The target is the translocator protein from Baetidae.

Target sequence: MVIVWEAVGATILPNIGGWLSTPLTIKSVKGWYKTLARPSWTPPDYVFGPVWTCLYTGMGFASYLVWRDGGGFSGEAKTALTLYGAQLAINWAWSPIFFGLHKIGAGLVIAVSLWGTAGAAALAMSRVNQTAGLLMVPYMMWLTLANTISFYLWRNNPPRKDKKKE

Starting binder sequence: DKVFKFFILAFKNHFDFIIKMDKFANYTEKEIKKTKDPKEIKKIKKKGKKTFFIYFILYQIKLLLLAKIYLSD

The two are predicted to dock like this:
Amino acid sequence: MVIVWEAVGATILPNIGGWLSTPLTIKSVKGWYKTLARPSWTPPDYVFGPVWTCLYTGMGFASYLVWRDGGGFSGEAKTALTLYGAQLAINWAWSPIFFGLHKIGAGLVIAVSLWGTAGAAALAMSRVNQTAGLLMVPYMMWLTLANTISFYLWRNNPPRKDKKKE
Amino acid sequence: DKVFKFFILAFKNHFDFIIKMDKFANYTEKEIKKTKDPKEIKKIKKKGKKTFFIYFILYQIKLLLLAKIYLSD
Repeated sequence: MVIVWEAVGATILPNIGGWLSTPLTIKSVKGWYKTLARPSWTPPDYVFGPVWTCLYTGMGFASYLVWRDGGGFSGEAKTALTLYGAQLAINWAWSPIFFGLHKIGAGLVIAVSLWGTAGAAALAMSRVNQTAGLLMVPYMMWLTLANTISFYLWRNNPPRKDKKKE
Repeated sequence: DKVFKFFILAFKNHFDFIIKMDKFANYTEKEIKKTKDPKEIKKIKKKGKKTFFIYFILYQIKLLLLAKIYLSD
């Protein structure tokens, strides 16, 4: 059996950000997040972990395919992998801002920006390897769902203020 | 070019869907306020999940059609 270490590394890389933010996310989900008005189509809280693991693994393997078939960081592969890296950085910023700092509005801006940047990455990746583009499709669907939830949260959970200013 | 037009239309489609679902959620909340029956409230919420799923699928189909029109290379 031949282990392709580049593929292993690529599939693990996006998960690192998710794993590092997990304690913060769990703390918030058990407290602050439960206080929020949420739309009826919000998935159960326990679904987010497994889904993100699958999505991170899928996007990571997609990035490997682009690197392999595009000849590294050159030509169209350089463009695709740059957009992929940008979207991953934006993705990793979401949890600390939304769950950590409780910034619903900032979370919405990040979620919309992520949808746009990840979409551009998916299109660029598909031009190098069609399977890589297809692996990004479930991720794009999940981001659309997240944006509907994030907009509802922003509209229906205004900032709470003390009756007296500090 | 066609890629730029796709990007503009895809964002419009995305925001239109998000706003539509927010309006639907607000309508659903008003309907829930009109009833005290827990069975009716559960029924309204279940209908809301089904409605989201239907519109989510239609959104995906429209996005796919936009991609085929503008990104058909």

All structures and effects on binding below are a model's predictions, presumably reasonable but not measured.

The first step combined Asn13Glu and Phe15Ile in the binder's first helix. Asn13 had no stable target contact, while Phe15 rested on the target's Val112. The pair was computed to be favorable and was kept. Glu13 stayed clear and Ile15 only grazed Val112, but the binder's Phe11 now reached that valine, so repacking by neighbors may explain the gain.

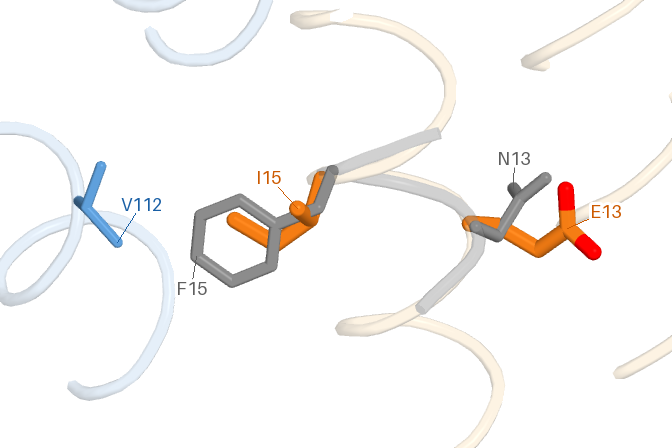
Phe15Ile and Asn13Glu with Val112, showing old side chains in gray, new ones in orange and target residues in blue. These views use one predicted model apiece and draw its polar contacts as dashes; only those that persist from model to model count as bonds in the text.

Next came Val3Glu and Asn26Gln. Val3 had brushed the target's Leu123, and Asn26 its Tyr152, Arg155 and Asn156. Predicted to boost binding, both mutations were carried forward. Glu3 lay against target Leu123 and formed a salt bridge with Arg127, while Gln26 met Arg155. The new charge pair probably helped.

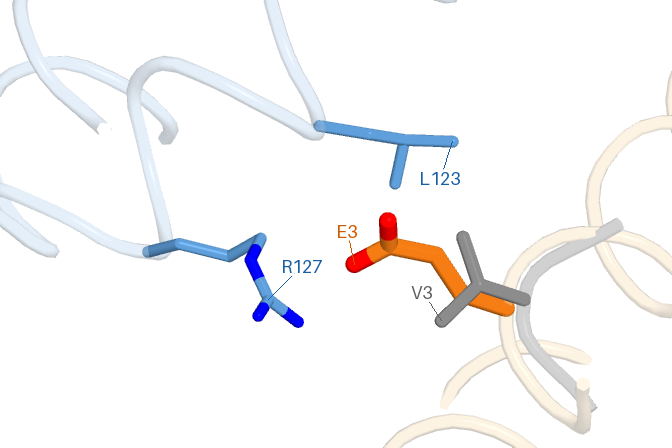
Val3Glu with the target's Leu123 and Arg127.

Ile15Lys, Phe52Leu and Tyr59Asn followed. Ile15 had skimmed target Val112; in the second helix, Phe52 had covered target Trp41, Leu145 and Thr148, and Tyr59 had met Thr144. The set was computed to be unfavorable and was dropped. Lys15 made no lasting contact, Asn59 hardly reached Thr144, and Leu52 retained only Trp41, perhaps being too small to span the patch.

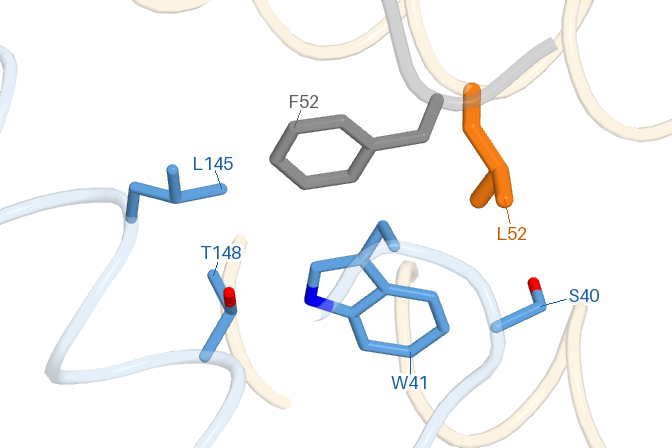
Phe52Leu with the target's Ser40, Trp41, Leu145 and Thr148.

Glu3Pro removed the partner of target Arg127 and Leu123, Phe17Tyr altered a ring on target Thr144 and Thr148, and Phe24Asn replaced one grazing target Trp41. Together they were predicted to diminish binding sharply and were discarded. Tyr17 and Asn24 kept similar contacts, but Pro3 lost the salt bridge and most of its hold on Leu123, a plausible part of the cost.

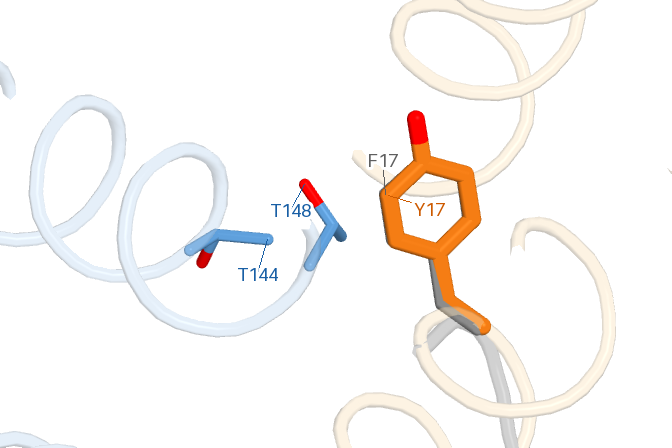
Phe17Tyr with the target's Thr144 and Thr148.

Phe6Leu and Met21Leu changed residues lying on target Leu123 and on target Trp41 and Thr148, respectively. This step was computed to be strongly unfavorable and was not kept. Leu21 preserved both partners, whereas Leu6 scarcely reached Leu123, suggesting that position 6 needed a larger side chain.

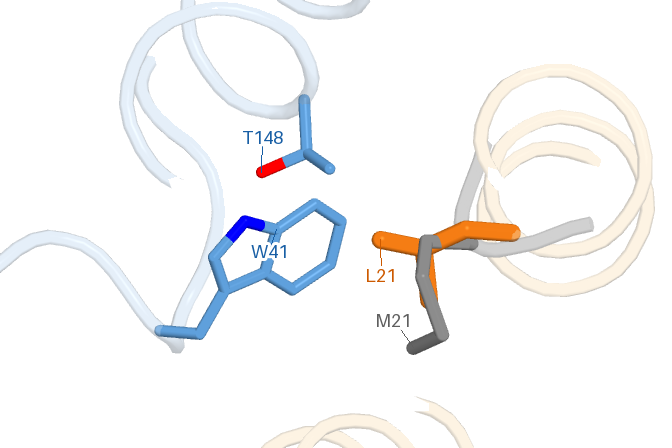
Met21Leu with the target's Trp41 and Thr148.

Ala10Ser added a hydroxyl at a residue grazing target Trp115, and Tyr59Phe removed one from the ring on target Thr144. Predicted binding was essentially unchanged, so the best design so far stood. Both contacts persisted, and neither hydroxyl appeared to matter much.

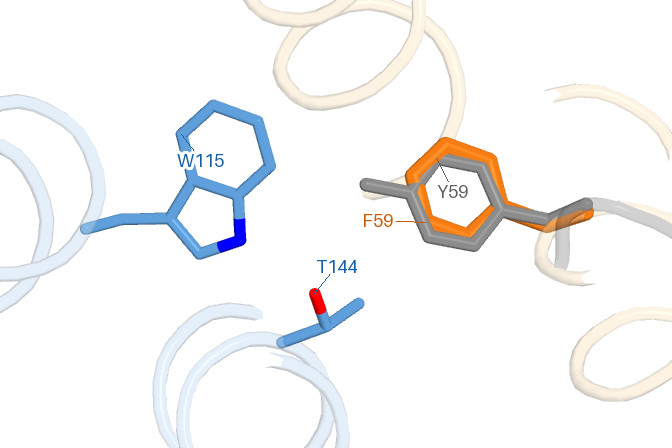
Tyr59Phe with the target's Trp115 and Thr144.

Phe6Met, at the contact with target Leu123, was paired with Ile18Tyr, where isoleucine sat against target Asn147, Thr148 and Phe151. The pair was predicted to diminish binding greatly and was rejected. Tyr18 added a hydrogen bond to Asn147 and reached target Val112, but Met6 barely met Leu123, and the binder's Glu3 and Phe7 slipped off it. That loss, or tyrosine's bulk, may have outweighed the new bond.

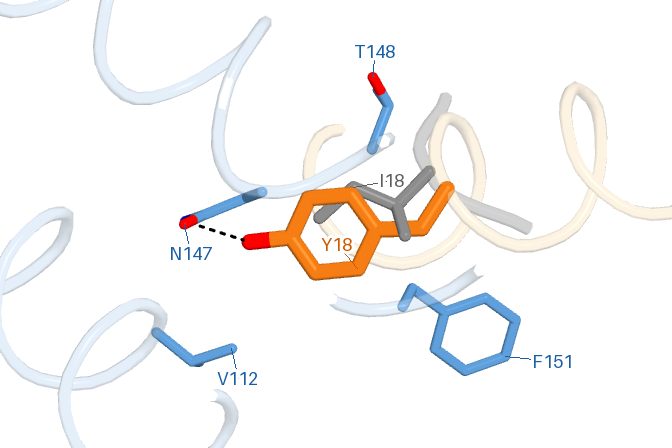
Ile18Tyr with the target's Val112, Asn147, Thr148 and Phe151.

The next mutations were Glu3Leu, Gln26Met and Glu29Arg. Glu3 had paired with target Arg127, Gln26 had touched target Arg155, and Glu29 had hydrogen-bonded to target Tyr152. The combination was computed to be unfavorable and was set aside. Leu3 still met target Leu123, but all of those earlier interactions faded or vanished, so polar groups probably suited these ends of the interface better.

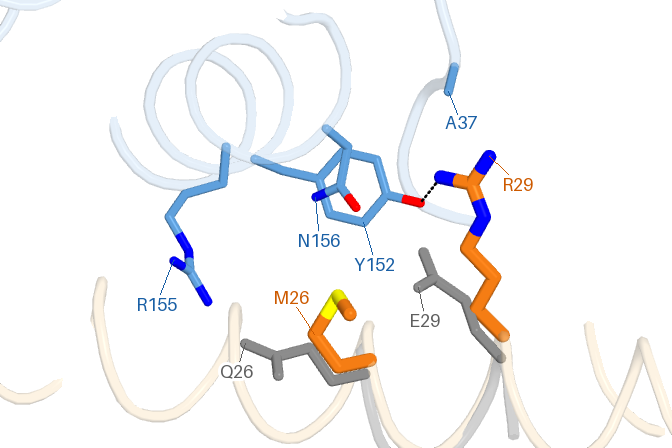
Glu29Arg and Gln26Met with the target's Tyr152, Arg155 and Asn156.

Ile15Asp, Ile18Lys and Ala25Ile replaced residues that had grazed target Val112, lain on target Asn147, Thr148 and Phe151, and nestled against target Trp41 and Tyr152, respectively. The outcome was computed to be highly unfavorable, and none was retained. No reliable binding arrangement emerged. Burying a charge at 18 or crowding position 25 could each have contributed.

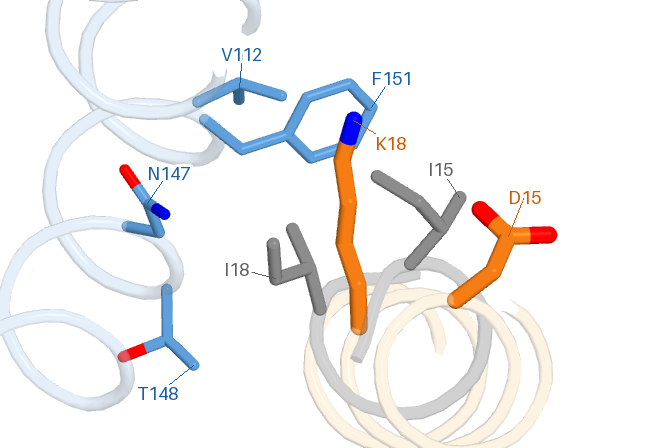
Ile18Lys and Ile15Asp laid onto the earlier design's pose, with the target's Val112, Asn147, Thr148 and Phe151.

Phe6Tyr, Glu29Lys and Lys45Glu altered contacts with the target's Leu123, Tyr152 and Ser40, respectively. The step was computed to be about neutral and was not adopted. Tyr6 stayed on Leu123, supporting the need for a ring there. Lys29 hydrogen-bonded to target Asn156 instead, and Glu45 still met Ser40, so both charge reversals seemed tolerable.

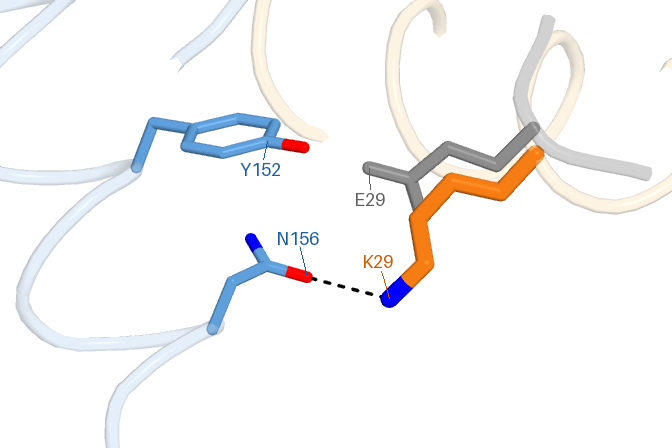
Glu29Lys with the target's Tyr152 and Asn156.

Phe7Trp came with Phe11Asn and Tyr59Ile. On the target, Phe7 had covered Gly116, Ala120 and Leu123, Phe11 had covered Val112, Trp115 and Gly116, and Tyr59 had met Thr144. Predicted binding hardly moved, and the mutations were left behind. Trp7 added a hydrogen bond to the Gly116 backbone, while Asn11 kept only Trp115 and Ile59 lost contact. Gains and losses may have canceled.

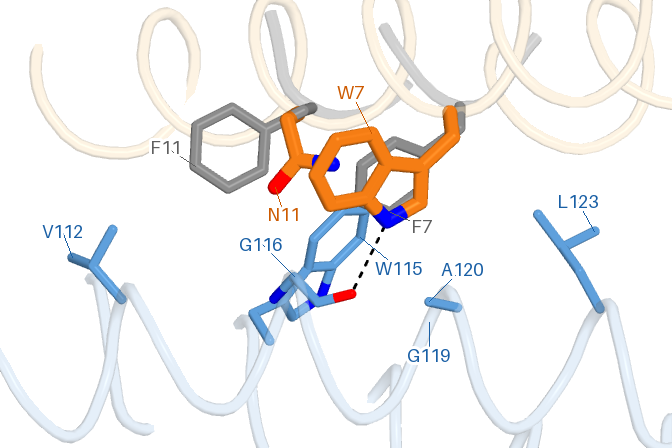
Phe7Trp and Phe11Asn with the target's Val112, Trp115, Gly116, Ala120 and Leu123.

Ala25Gly and Lys49Ala trimmed side chains touching target Trp41 and Tyr152, and target Ser40, respectively. With no clear change in predicted binding, the best design so far remained. Both new residues made only glancing contact, but the binder's Phe24 settled onto Trp41, possibly compensating.

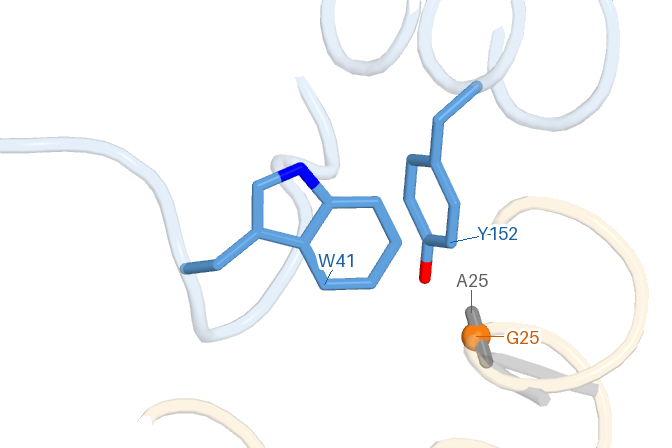
Ala25Gly with the target's Trp41 and Tyr152.

Ala25Gly, beside target Trp41 and Tyr152, was then combined with Ile32Ala and Gln60His. Ile32 had no stable target contact, and Gln60 lay on target Met141. This set was predicted to boost binding and became the best design so far. His60 reached target Thr144 as well as Met141, and the binder's Asp22 gained a hydrogen bond to target Asn156. Since Gly25 had brought no gain in the previous pairing, His60 was a plausible contributor, though it was never tested alone.

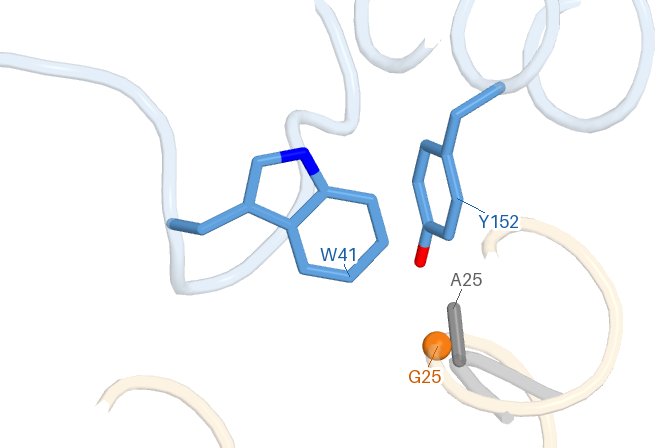
Ala25Gly with the target's Trp41 and Tyr152.

Ala10Phe enlarged a residue grazing target Trp115, while Ile19Ala shortened one resting on target Phe151. Computed to be unfavorable, the pair was dropped. Phe10 gained no firmer contact and Ala19 hardly reached Phe151, so hydrophobic cover was probably lost, although the binder's Ile18 moved onto that ring.

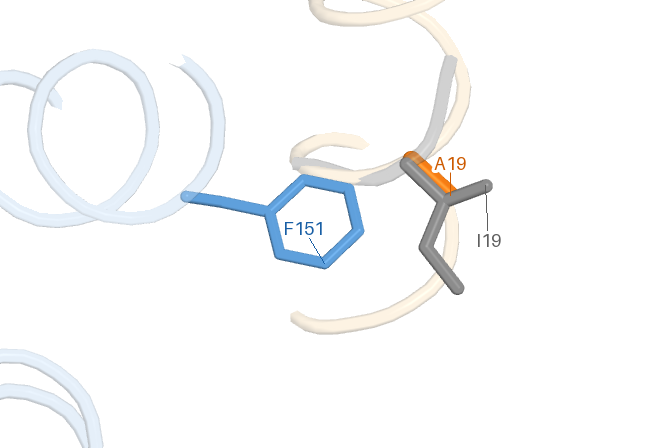
Ile19Ala with the target's Phe151.

His14Tyr, Lys49Ile and Phe52Asn were tried together. His14 had hydrogen-bonded to target Trp115 and Asn147, Lys49 had touched target Ser40 and Trp41, and Phe52 had spanned target Trp41, Leu145 and Thr148. The mutations were predicted to diminish binding severely and were rejected. The binder could not be placed with confidence, perhaps because tyrosine could not reproduce histidine's bonding geometry and asparagine could not replace a nonpolar ring.

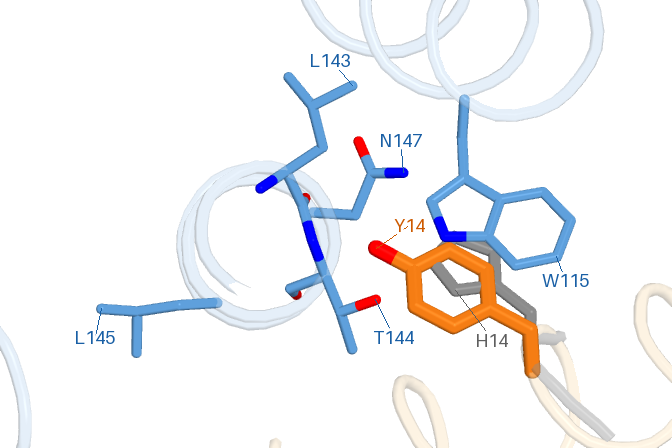
His14Tyr laid onto the earlier design's pose, with the target's Trp115, Thr144 and Asn147.

Glu3Ala and Phe17Leu shortened the residues engaging target Leu123 and Arg127, and target Thr144 and Thr148, respectively. The step was computed to be unfavorable and was not carried forward. Ala3 formed no salt bridge and Leu17 lost Thr144; either loss could account for the result.

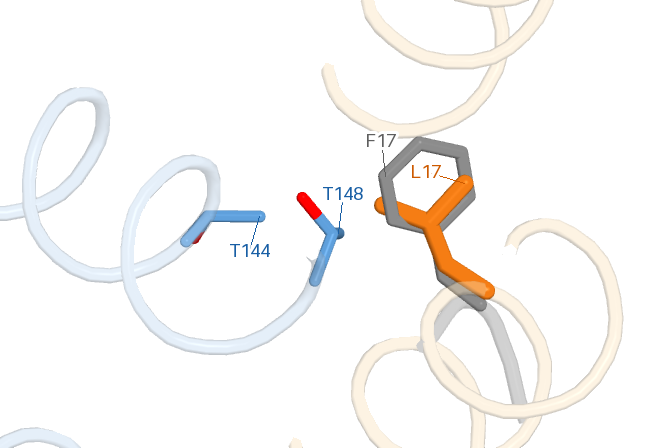
Phe17Leu with the target's Thr144 and Thr148.

Phe6Ala removed a ring from target Leu123, and Phe17Trp enlarged the one on target Thr144 and Thr148. A steep drop in binding was predicted, and both were discarded. Trp17 kept its partners, but Ala6 lost contact, and the binder's Glu3 and Phe7 also left Leu123. Every variant lacking a ring at 6 had fared much worse, though each carried another mutation.

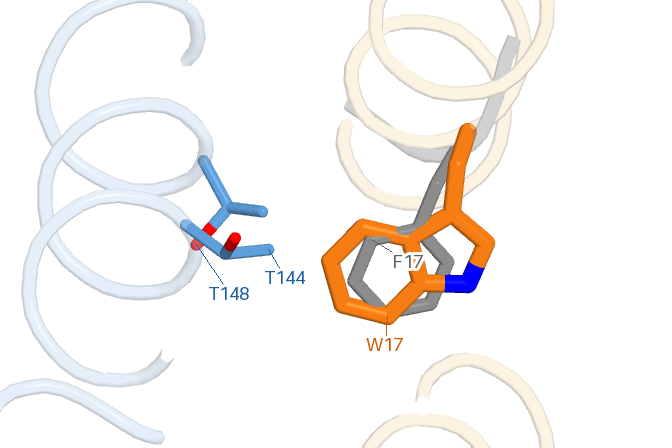
Phe17Trp with the target's Thr144 and Thr148.

Phe11Tyr and Phe52Tyr added hydroxyls to rings lying on target Val112, Trp115 and Gly116, and on target Trp41, Leu145 and Thr148. The effect was computed to be roughly neutral, and neither was kept. Tyr11 hydrogen-bonded to the Val112 backbone and Tyr52 to Thr148, perhaps only repaying the cost of taking those hydroxyls out of water.

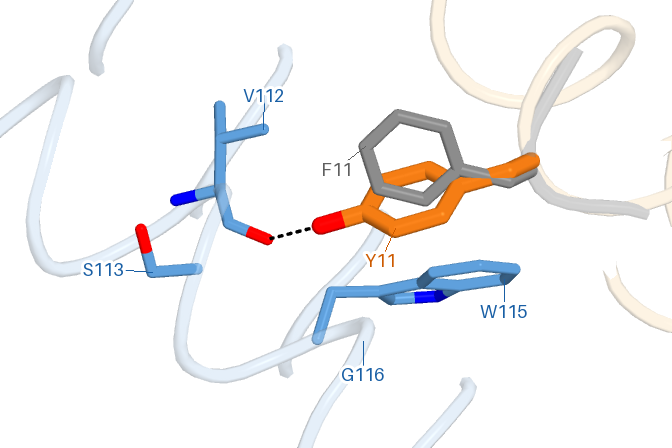
Phe11Tyr with the target's Val112, Trp115 and Gly116.

The best design overall carried Val3Glu, Asn13Glu, Phe15Ile, Ala25Gly, Asn26Gln, Ile32Ala and Gln60His. It had a confidently modelled interface and was predicted to bind far better than the start.

Final binder sequence: DKEFKFFILAFKEHIDFIIKMDKFGQYTEKEAKKTKDPKEIKKIKKKGKKTFFIYFILYHIKLLLLAKIYLSD

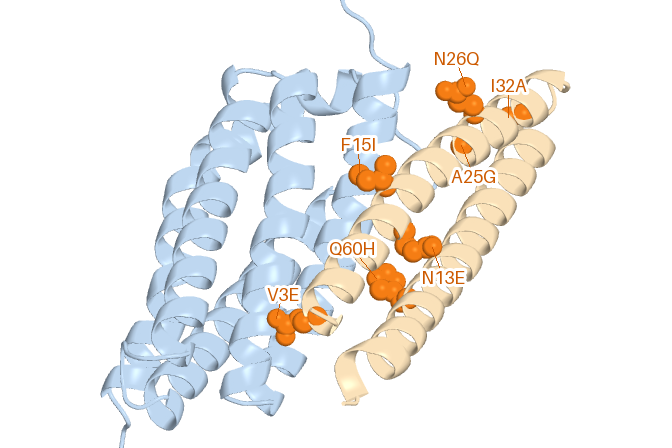
The final complex, with the target in pale blue, the binder in pale orange and side chains that differ from the start as orange spheres.

The predictions favored a largely hydrophobic binder face with acidic residues near its ends: Glu3 against target Arg127, and Asp22 against target Arg155. Between them, they favored an aromatic ring at 6 on target Leu123, another at 7 over the small target residues Gly116 and Ala120, and His14 bonding to target Trp115 and Asn147. Phe17 and Ile18 covered the area around target Thr148, and Ile19 met target Phe151. From the second helix, Phe or Tyr at 52 spanned target Trp41, Leu145 and Thr148, while Phe56 and His60 covered target Met141 and Thr144.

Binder positions 11, 49 and 59 appeared more forgiving. With the caution that mutations always came in groups, the predictions argued against losing the acid at 3, removing the rings at 6 or 52, replacing His14 or Phe17, and putting charge or extra bulk at 18. Added hydrogen bonds did not reliably improve predicted binding.